# Designing an antibody Fv against a Streptomyces DUF1918 protein

The target, a DUF1918 domain-containing protein from Streptomyces: MSVNLVVLGKEGQTSEHEGEVVHFVDGKEGQFSYSIDAGALLVWKADPAAATRVEVAYAPHAWIKVSGTRKDS

The starting antibody Fv: VH: EVQLVESGGGLVQPGGSLRLSCAASGFTSSDYWMHWVRQAPGKGLEWVAYINENMDVTSYADSVKGRFTISADTSKNTAYLQMNSLRAEDTAVYYCARNEYDEDEPGLRPYWGQGTLVTVSS VL: DIQMTQSPSSLSASVGDRVTITCRASQSIYDDLAWYQQKPGKAPKLLIYSADTLESGVPSRFSGSRSGTDFTLTISSLQPEDFATYYCQQLRITPFTFGQGTKVEIK

Predicted starting complex, target first:
């Protein structure tokens, strides 16, 4: 399972897709999933040794596109 | 076994164009990303371009943006790099790379081709 | 962009020496780092992925470790075939940048 997203890039830098591609790859740190809450993008991490928690959140206008594993509610 | 084979390199004049191909074989995963990486003579490695498995997300190094286009044809298991408005500083060996989710160990495992030489010179 | 600061840029060592090469990421990349070995005229060869996972067929004298944003490649006992240039690459955020390389030479 993984999450791939396009976020706004650095000021003054332009890509063809208007942002940076960020990978959240399942691995030793755990498994990733995403949810969208009131336009904010939440990336969740399920750590083998700990409870699932929000690893990072993106404000509604800070992210452009997301794909991958959606968190079940 | 898995294999990536680059082709399409050659000698071209400044301002010219080339299309590189990267044929993949033996891969079974649907979770992967394709990249192009280049190395100028006597220099280090430079990432050039990225395309995801669904062909709907691309990204480019600033040095090639607007001049290079990455694409793929999943029916042929082939990725492409269209290089336009070539400059002398684009002279390099171009490697195709593929990152797959490792089924046995956590993380992404990169695979590389053998490279194809592009020389941009008068 | 994430900058990968690799050090040293070159080193001279003898067969049997313990060699340590470091890469520092300018921001968190988790374990999304690969180490490559490259000999002249050849494609880069994967040694380590995910910071510390040894690629199949790579000798056990090679190891990788992470402390925060500092990553280390260690060769526990240098062999004649290990004289090459080594690169790190982050695979977290595009552009997927490389370190500048470390040339390991015979003393």
């Amino acid at each position: 399972m993984s999450v791939n997203l396009v976020v706004l890039g650095k000021e003054g830098q332009t890509s063809e897709h208007e942002g940076e591609v960020v990978h959240f790859v399942d691995g030793k740190e755990g498994q990733f999933s995403y949810s969208i809450d009131a336009g904010a993008l939440l990336v969740w991490k399920a750590d083998p040794a700990a409870a699932t928690r929000v690893e990072v959140a993106y404000a509604p206008h800070a992210w452009i596109k997301v794909s991958g594993t959606r968190k079940d509610s | 076994e898995v294999q990536l084979v680059e082709s399409g390199g050659g000698l071209v004049q400044p301002g010219g164009s080339l299309r590189l191909s990267c044929a993949a074989s033996g891969f079974t995963s649907s979770d992967y990303w394709m990249h192009w990486v280049r190395q100028a003579p006597g220099k280090g490695l430079e990432w050039v371009a990225y395309i995801n498995e669904n062909m709907d997300v691309t990204s480019y190094a600033d040095s090639v943006k607007g001049r290079f286009t990455i694409s793929a044809d999943t029916s042929k298991n082939t990725a492409y790099l269209q290089m336009n408005s070539l400059r002398a500083e684009d002279t390099a060996v171009y490697y195709c790379a593929r990152n797959e989710y490792d089924e046995d160990e956590p993380g992404l495992r990169p695979y590389w081709g053998q490279g194809t030489l592009v020389t941009v010179s008068s | 962009d994430i900058q990968m600061t690799q050090s040293p840029s070159s080193l001279s060592a003898s067969v049997g020496d313990r060699v340590t090469i470091t890469c520092r990421a300018s921001q968190s990349i988790y374990d999304d780092l690969a180490w490559y070995q490259q000999k002249p005229g050849k494609a880069p060869k994967l040694l380590i992925y995910s910071a510390d996972t040894l690629e199949s067929g790579v000798p056990s004298r090679f190891s990788g470790s992470r402390s925060g944003t500092d990553f280390t490649l260690t060769i526990s006992s240098l062999q004649p075939e290990d004289f090459a240039t080594y690169y790190c690459q982050q695979l977290r955020i595009t552009p997927f940048t490389f370190g500048q390389g470390t040339k390991v030479e015979i003393k």

The site centres on the target strand E20–V25, flanked by loops carrying H17, K28 and E29. Other target strands contribute N4, V6, F32, E55 and K65. At the start, CDR-L3 of VL hydrogen-bonds to the central strand's backbone, while VH W33 and Y50 lie against target H23.

All structures and binding changes here come from a computational model that scores predicted interfaces, not from measurement. Numbering is sequential along each chain. Each mutant is built on and compared with the template, the best design so far.

## 1. VH D56P + VL R92H

Predicted binding is greatly improved. VH 56, in CDR-H2, trades a salt bridge with target K65 for a backbone hydrogen bond to it and contact with target H17. VH T58 also gains a backbone bond to H17, so proline may favour a well-fitting loop shape. VL H92, in CDR-L3, keeps arginine's hydrogen bonds to target H23 and its contact with F24, and adds V22. Either substitution could be responsible, and both enter the template.

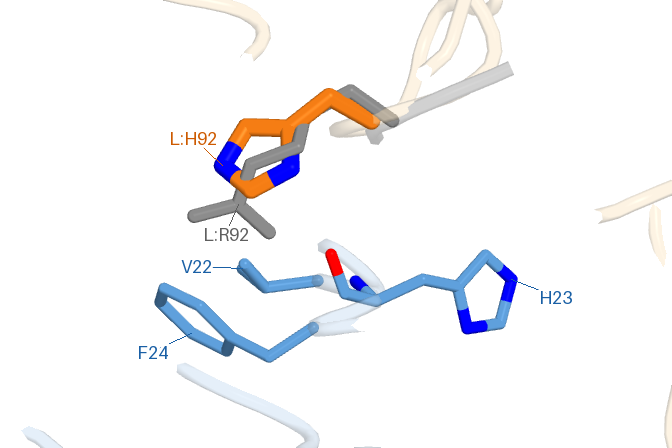
VL R92H beside target V22, H23 and F24, with the old side chain gray, the new one orange and the target blue. These views use one predicted model apiece and draw its polar contacts as dashes; the discussion ignores those that don't recur across predictions.

## 2. VH L108I + VL T94Y

This mutant is predicted to bind much worse. VH I108, in CDR-H3, touches target H23 and V25 just as leucine does. In CDR-L3, VL Y94 keeps the backbone pairing with target V21 but loses threonine's side-chain hydrogen bond and close fit there, leaning on E20 instead. VH Y50 also loses target H23. The bulky ring at VL 94 is the likelier cause.

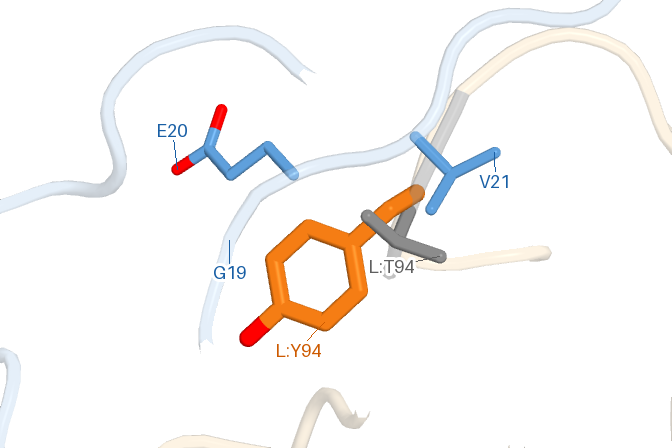
VL T94Y with target G19, E20 and V21.

## 3. VL D31E + VL T94K

Predicted binding is sharply reduced. VL E31, in CDR-L1, gains a hydrogen bond to the backbone of target E29 but still puts like charges together. VL K94, like tyrosine, shifts to target E20 and gives up the side-chain contacts with V21. CDR-H2 also loses target H17. The recurring loss suggests that VL 94 needs threonine's small size and hydroxyl.

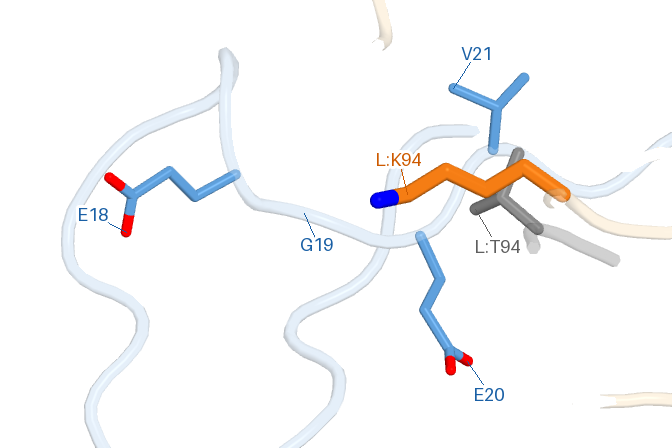
VL T94K with target E18, G19, E20 and V21.

## 4. VH M55Q + VL H92L

The model finds this mutant far less likely to bind, and places it in a different pose. VH 55, in CDR-H2, moves from the fringe of target N4, V6, K65 and S67 to P60 and W63. VL L92 abandons target V22–F24 for N4, V21 and K65. With the whole Fv displaced, the new contacts cannot tell us which substitution matters.

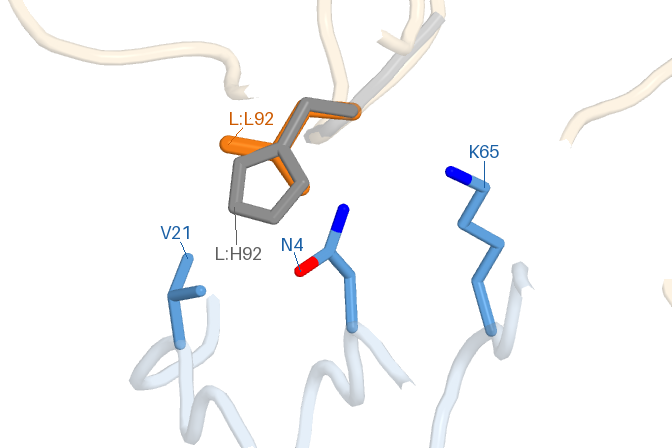
VL H92L with target N4, V21 and K65, the old binder overlaid on the new pose.

## 5. VH G107T + VL H92A

Predicted binding is much weaker. VH 107, in CDR-H3, only skims target V25 with either residue. VL A92 retains the backbone pairing with target H23, but loses the side-chain hydrogen bond and the contacts with V22 and F24. Backbone pairing alone is probably insufficient here, although replacing a flexible glycine may also strain CDR-H3.

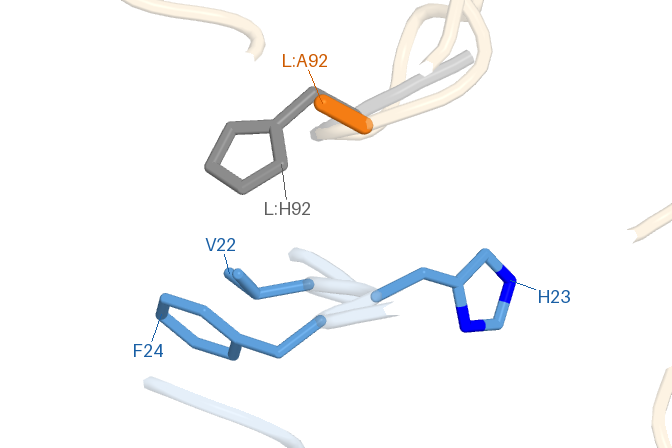
VL H92A with target V22, H23 and F24.

## 6. VH Y50F + VL F96W

Predicted binding is essentially unchanged. Without its hydroxyl, VH 50 in CDR-H2 loses target H23 but stays against V21. VL W96, in CDR-L3, meets target H23 as phenylalanine does. New interactions of VH S59 and K65 with target E20 may offset the loss. The template stays.

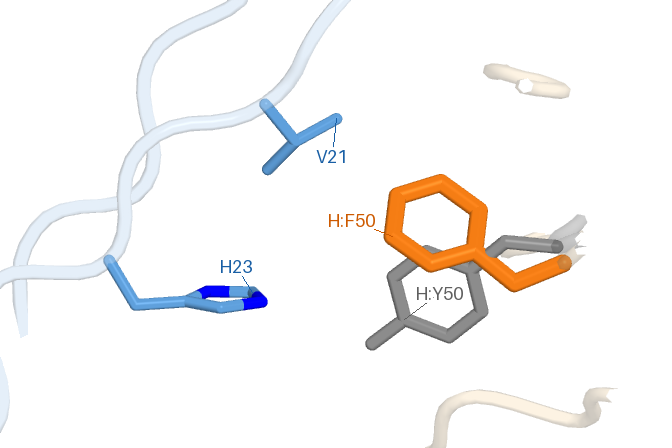
VH Y50F with target V21 and H23.

## 7. VH W33Y + VH Y50F

The mutant is predicted to bind about as well as the template. VH Y33, in CDR-H1, keeps a ring against target H23, loses V21, and hydrogen-bonds to N4 where tryptophan rested against it. VH F50 again retains only V21. Its hydroxyl therefore looks dispensable in both pairings, though neither is adopted.

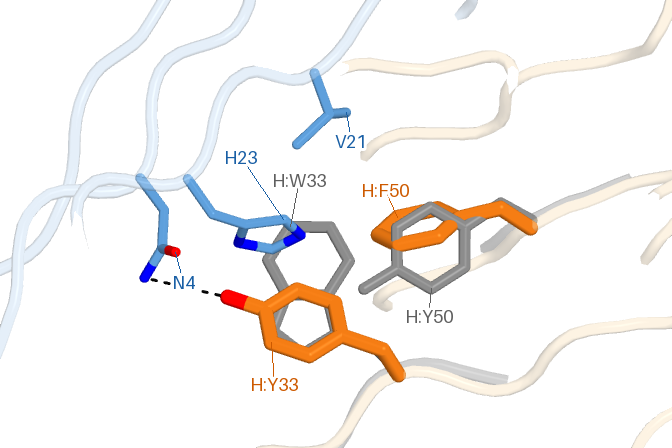
VH W33Y + VH Y50F with target N4, V21 and H23.

## 8. VH S59P + VL D31N

The model shows no real change in binding. VH P59, in CDR-H2, exchanges a hydrogen bond to the backbone of target G19 for contact with V21, and its neighbours rearrange. VL N31 replaces the repulsion from target E29 with a hydrogen bond. Gains and losses may cancel, or all may be minor. The template is kept.

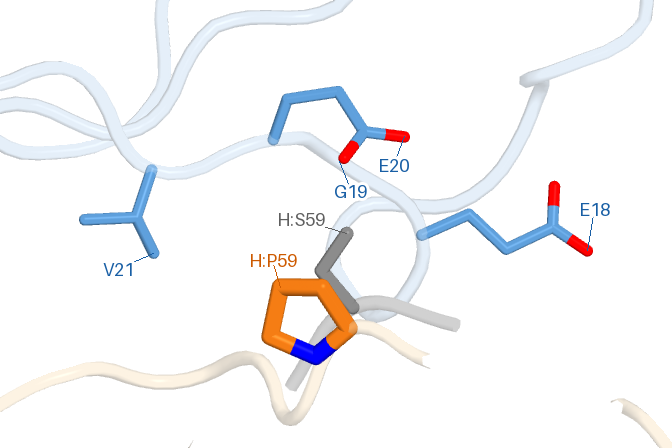
VH S59P with target E18, G19, E20 and V21.

## 9. VH Y101F + VL D32Y

Predicted binding is stronger. VH 101, in CDR-H3, goes from grazing target S2 to having no lasting contact. In CDR-L1, VL D32 scarcely reaches the target, whereas Y32 lies against F24 and V25 and hydrogen-bonds to the V25 backbone. A ring suits this nonpolar patch and probably explains the gain, despite CDR-H2 losing contacts with target H17 and G19. Both substitutions join the template.

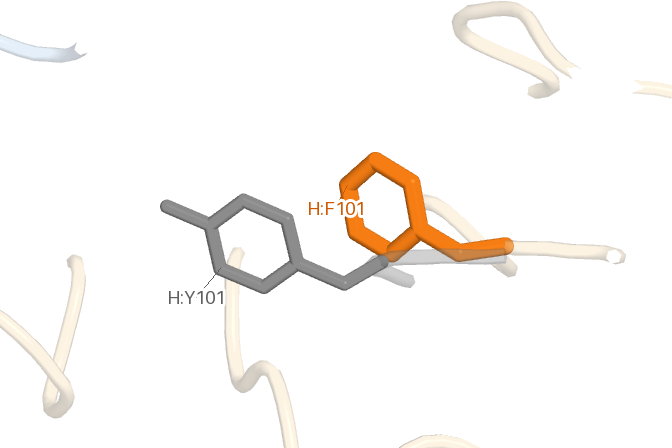
VH Y101F, with the old binder overlaid on the new pose and no target residue near enough to draw.

## 10. VH L108V + VL Y30T

This pair is predicted to bind worse. VH V108 preserves the contact with target V25. In CDR-L1, VL Y30 spans target F24, E29, F32 and E55 and hydrogen-bonds to E55, whereas threonine only brushes the glutamates. The lost ring is the likely cost, and fresh CDR-H3 contacts with target D26 and G27 do not make up for it.

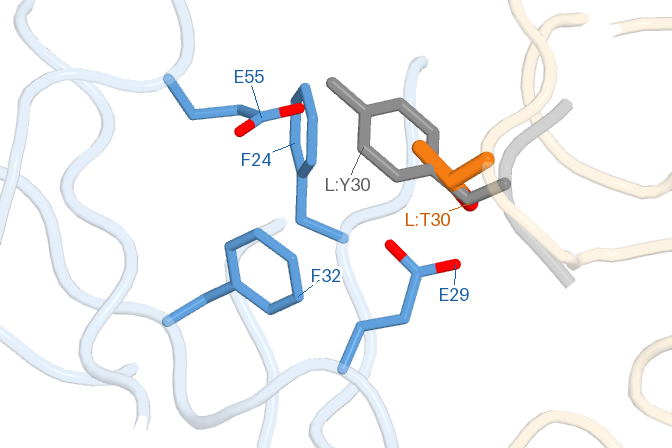
VL Y30T with target F24, E29, F32 and E55.

## 11. VH V57L + VL Y32K

Predicted binding is greatly reduced. VH L57, in CDR-H2, covers target V6 and V21 as valine does. VL K32 still reaches target V25, but loses F24 and the hydrogen bond to the V25 backbone. A charged, flexible chain seems a poor replacement for the ring, although leucine's extra bulk may contribute.

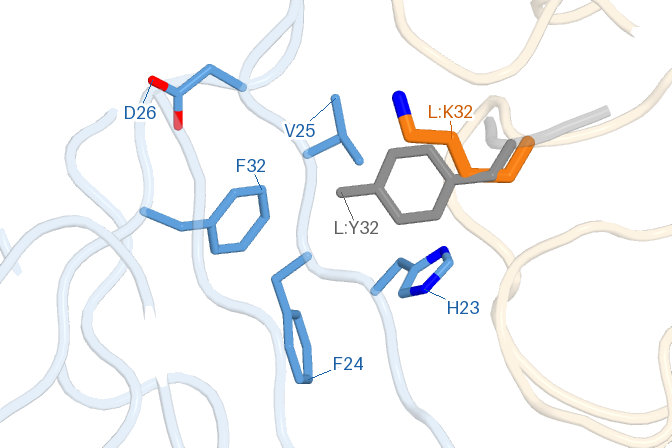
VL Y32K with target H23, F24, V25, D26 and F32.

## 12. VH P56D + VL Y32D

Restoring these starting residues makes predicted binding weaker. VH D56 regains its salt bridge with target K65 and forms a backbone hydrogen bond to H17, while VH M55 loses K65. VL D32, like lysine, touches only target V25. The result fits a preference for tyrosine at VL 32, but the proline's share cannot be separated out.

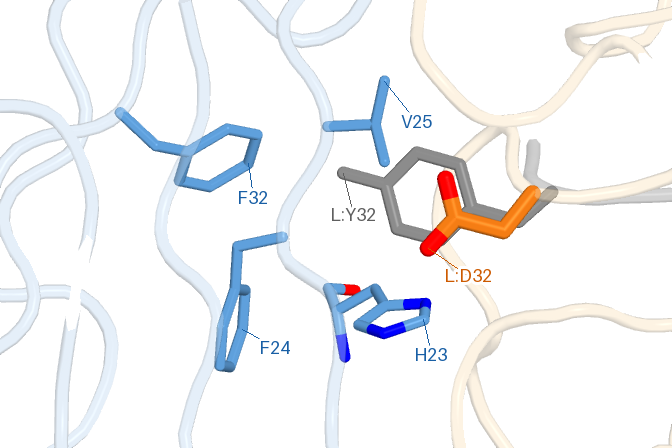
VL Y32D with target H23, F24, V25 and F32.

## 13. VL D31L + VL F96H

Predicted binding holds about level, and the template stays. VL L31 touches target E29 without the charge repulsion, while VL H96 largely withdraws from target H23. As with asparagine, removing the charge at VL 31 brings no net benefit, though the second substitution could mask one.

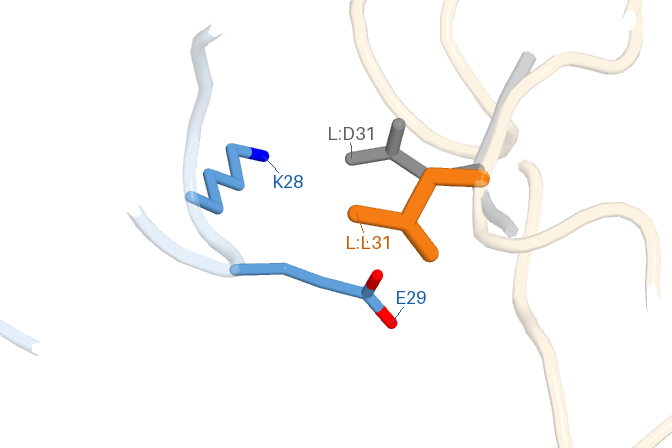
VL D31L with target K28 and E29.

## 14. VH Y50R + VL Y30K

By the model, this mutant is much less likely to bind. VH R50 makes little contact with target V21 or H23, whereas tyrosine and phenylalanine both lie against V21. VL K30 forms a salt bridge with target E55 and keeps F24, but loses E29 and F32. The new charge pair apparently cannot repay the loss of the aromatic rings.

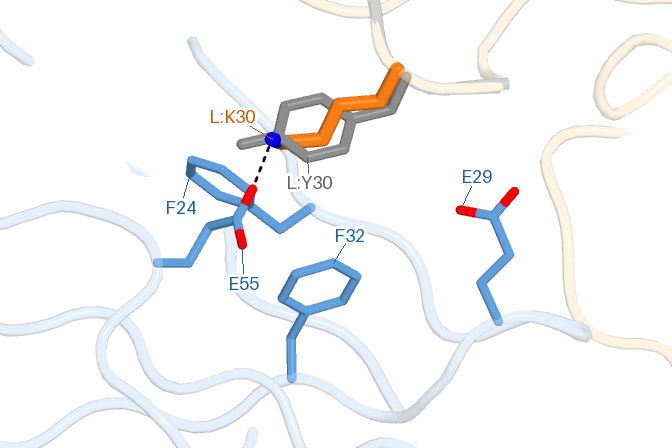
VL Y30K with target F24, E29, F32 and E55.

## 15. VH N99D + VL T53N

Predicted binding is improved. VH 99, in CDR-H3, has no stable target contact before or after, and VL 53, in CDR-L2, loses its faint touch on target K28. Their own contacts do not explain the gain. The effect may be indirect: VH M55 gains target V6, VH P56 and T58 recover H17, and VL D1 no longer sits near the like charge of target E20. Both substitutions are carried forward.

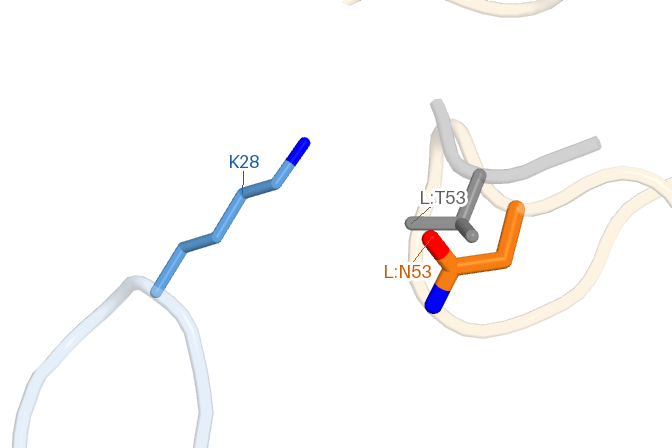
VL T53N with target K28.

## 16. VH P56G + VL L91I

The mutant is predicted to bind far worse. VH G56 keeps the backbone bond to target K65 but loses H17, and VH M55 slips from target V6 toward S67. VL 91, in CDR-L3, stays at the margin of target H23. Glycine may loosen a loop that proline holds in shape, although isoleucine could also disturb CDR-L3.

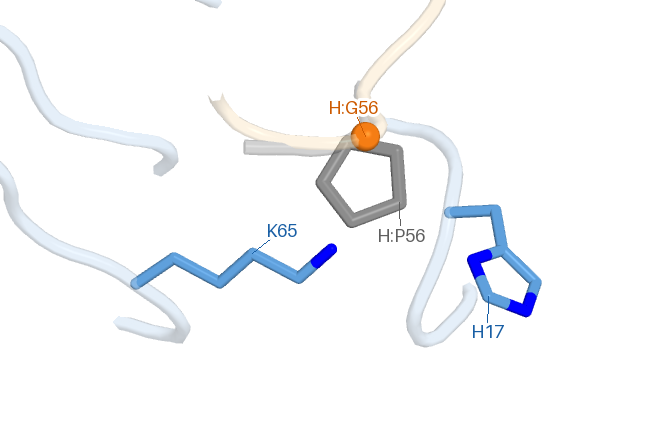
VH P56G with target H17 and K65.

## What the target wants

The best design is mutant 15, predicted to bind far better than the start. It carries VH D56P + N99D + Y101F and VL D32Y + T53N + R92H.

Its sequence: VH: EVQLVESGGGLVQPGGSLRLSCAASGFTSSDYWMHWVRQAPGKGLEWVAYINENMPVTSYADSVKGRFTISADTSKNTAYLQMNSLRAEDTAVYYCARDEFDEDEPGLRPYWGQGTLVTVSS VL: DIQMTQSPSSLSASVGDRVTITCRASQSIYDYLAWYQQKPGKAPKLLIYSADNLESGVPSRFSGSRSGTDFTLTISSLQPEDFATYYCQQLHITPFTFGQGTKVEIK

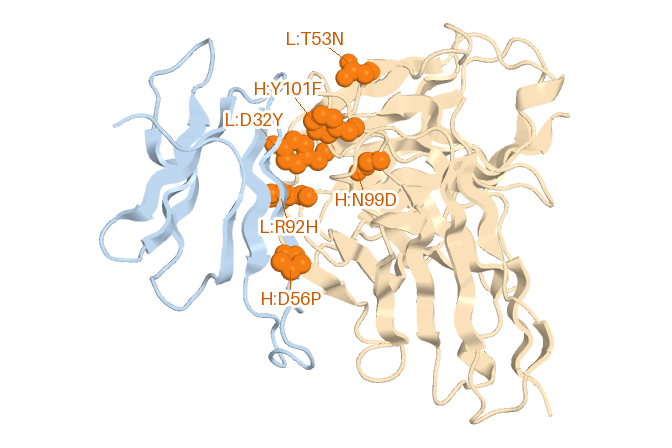
The final complex, with the target pale blue, the binder pale orange and side chains that differ from the start as orange spheres.

Because substitutions come in pairs, preferences at single positions are inferences. The predictions favour a CDR-L3 paired with the target's central strand and secured by its side chains: threonine at VL 94 on V21, and histidine at VL 92 on H23 and F24. They favour tyrosines at VL 30 and 32, which cover the nonpolar patch of target F24, V25 and F32 while hydrogen-bonding at its edges.

In VH, they favour aromatic rings at 33 and 50, beside target H23 and V21, and proline at 56, near target H17 and K65. VL 31, VL 96 and the hydroxyl of VH Y50 appear more forgiving.

The predictions weigh against long or bulky residues at VL 94, alanine or leucine at VL 92, glycine at VH 56, and small or charged replacements for the rings at VL 30, VL 32 and VH 50, even when a salt bridge results.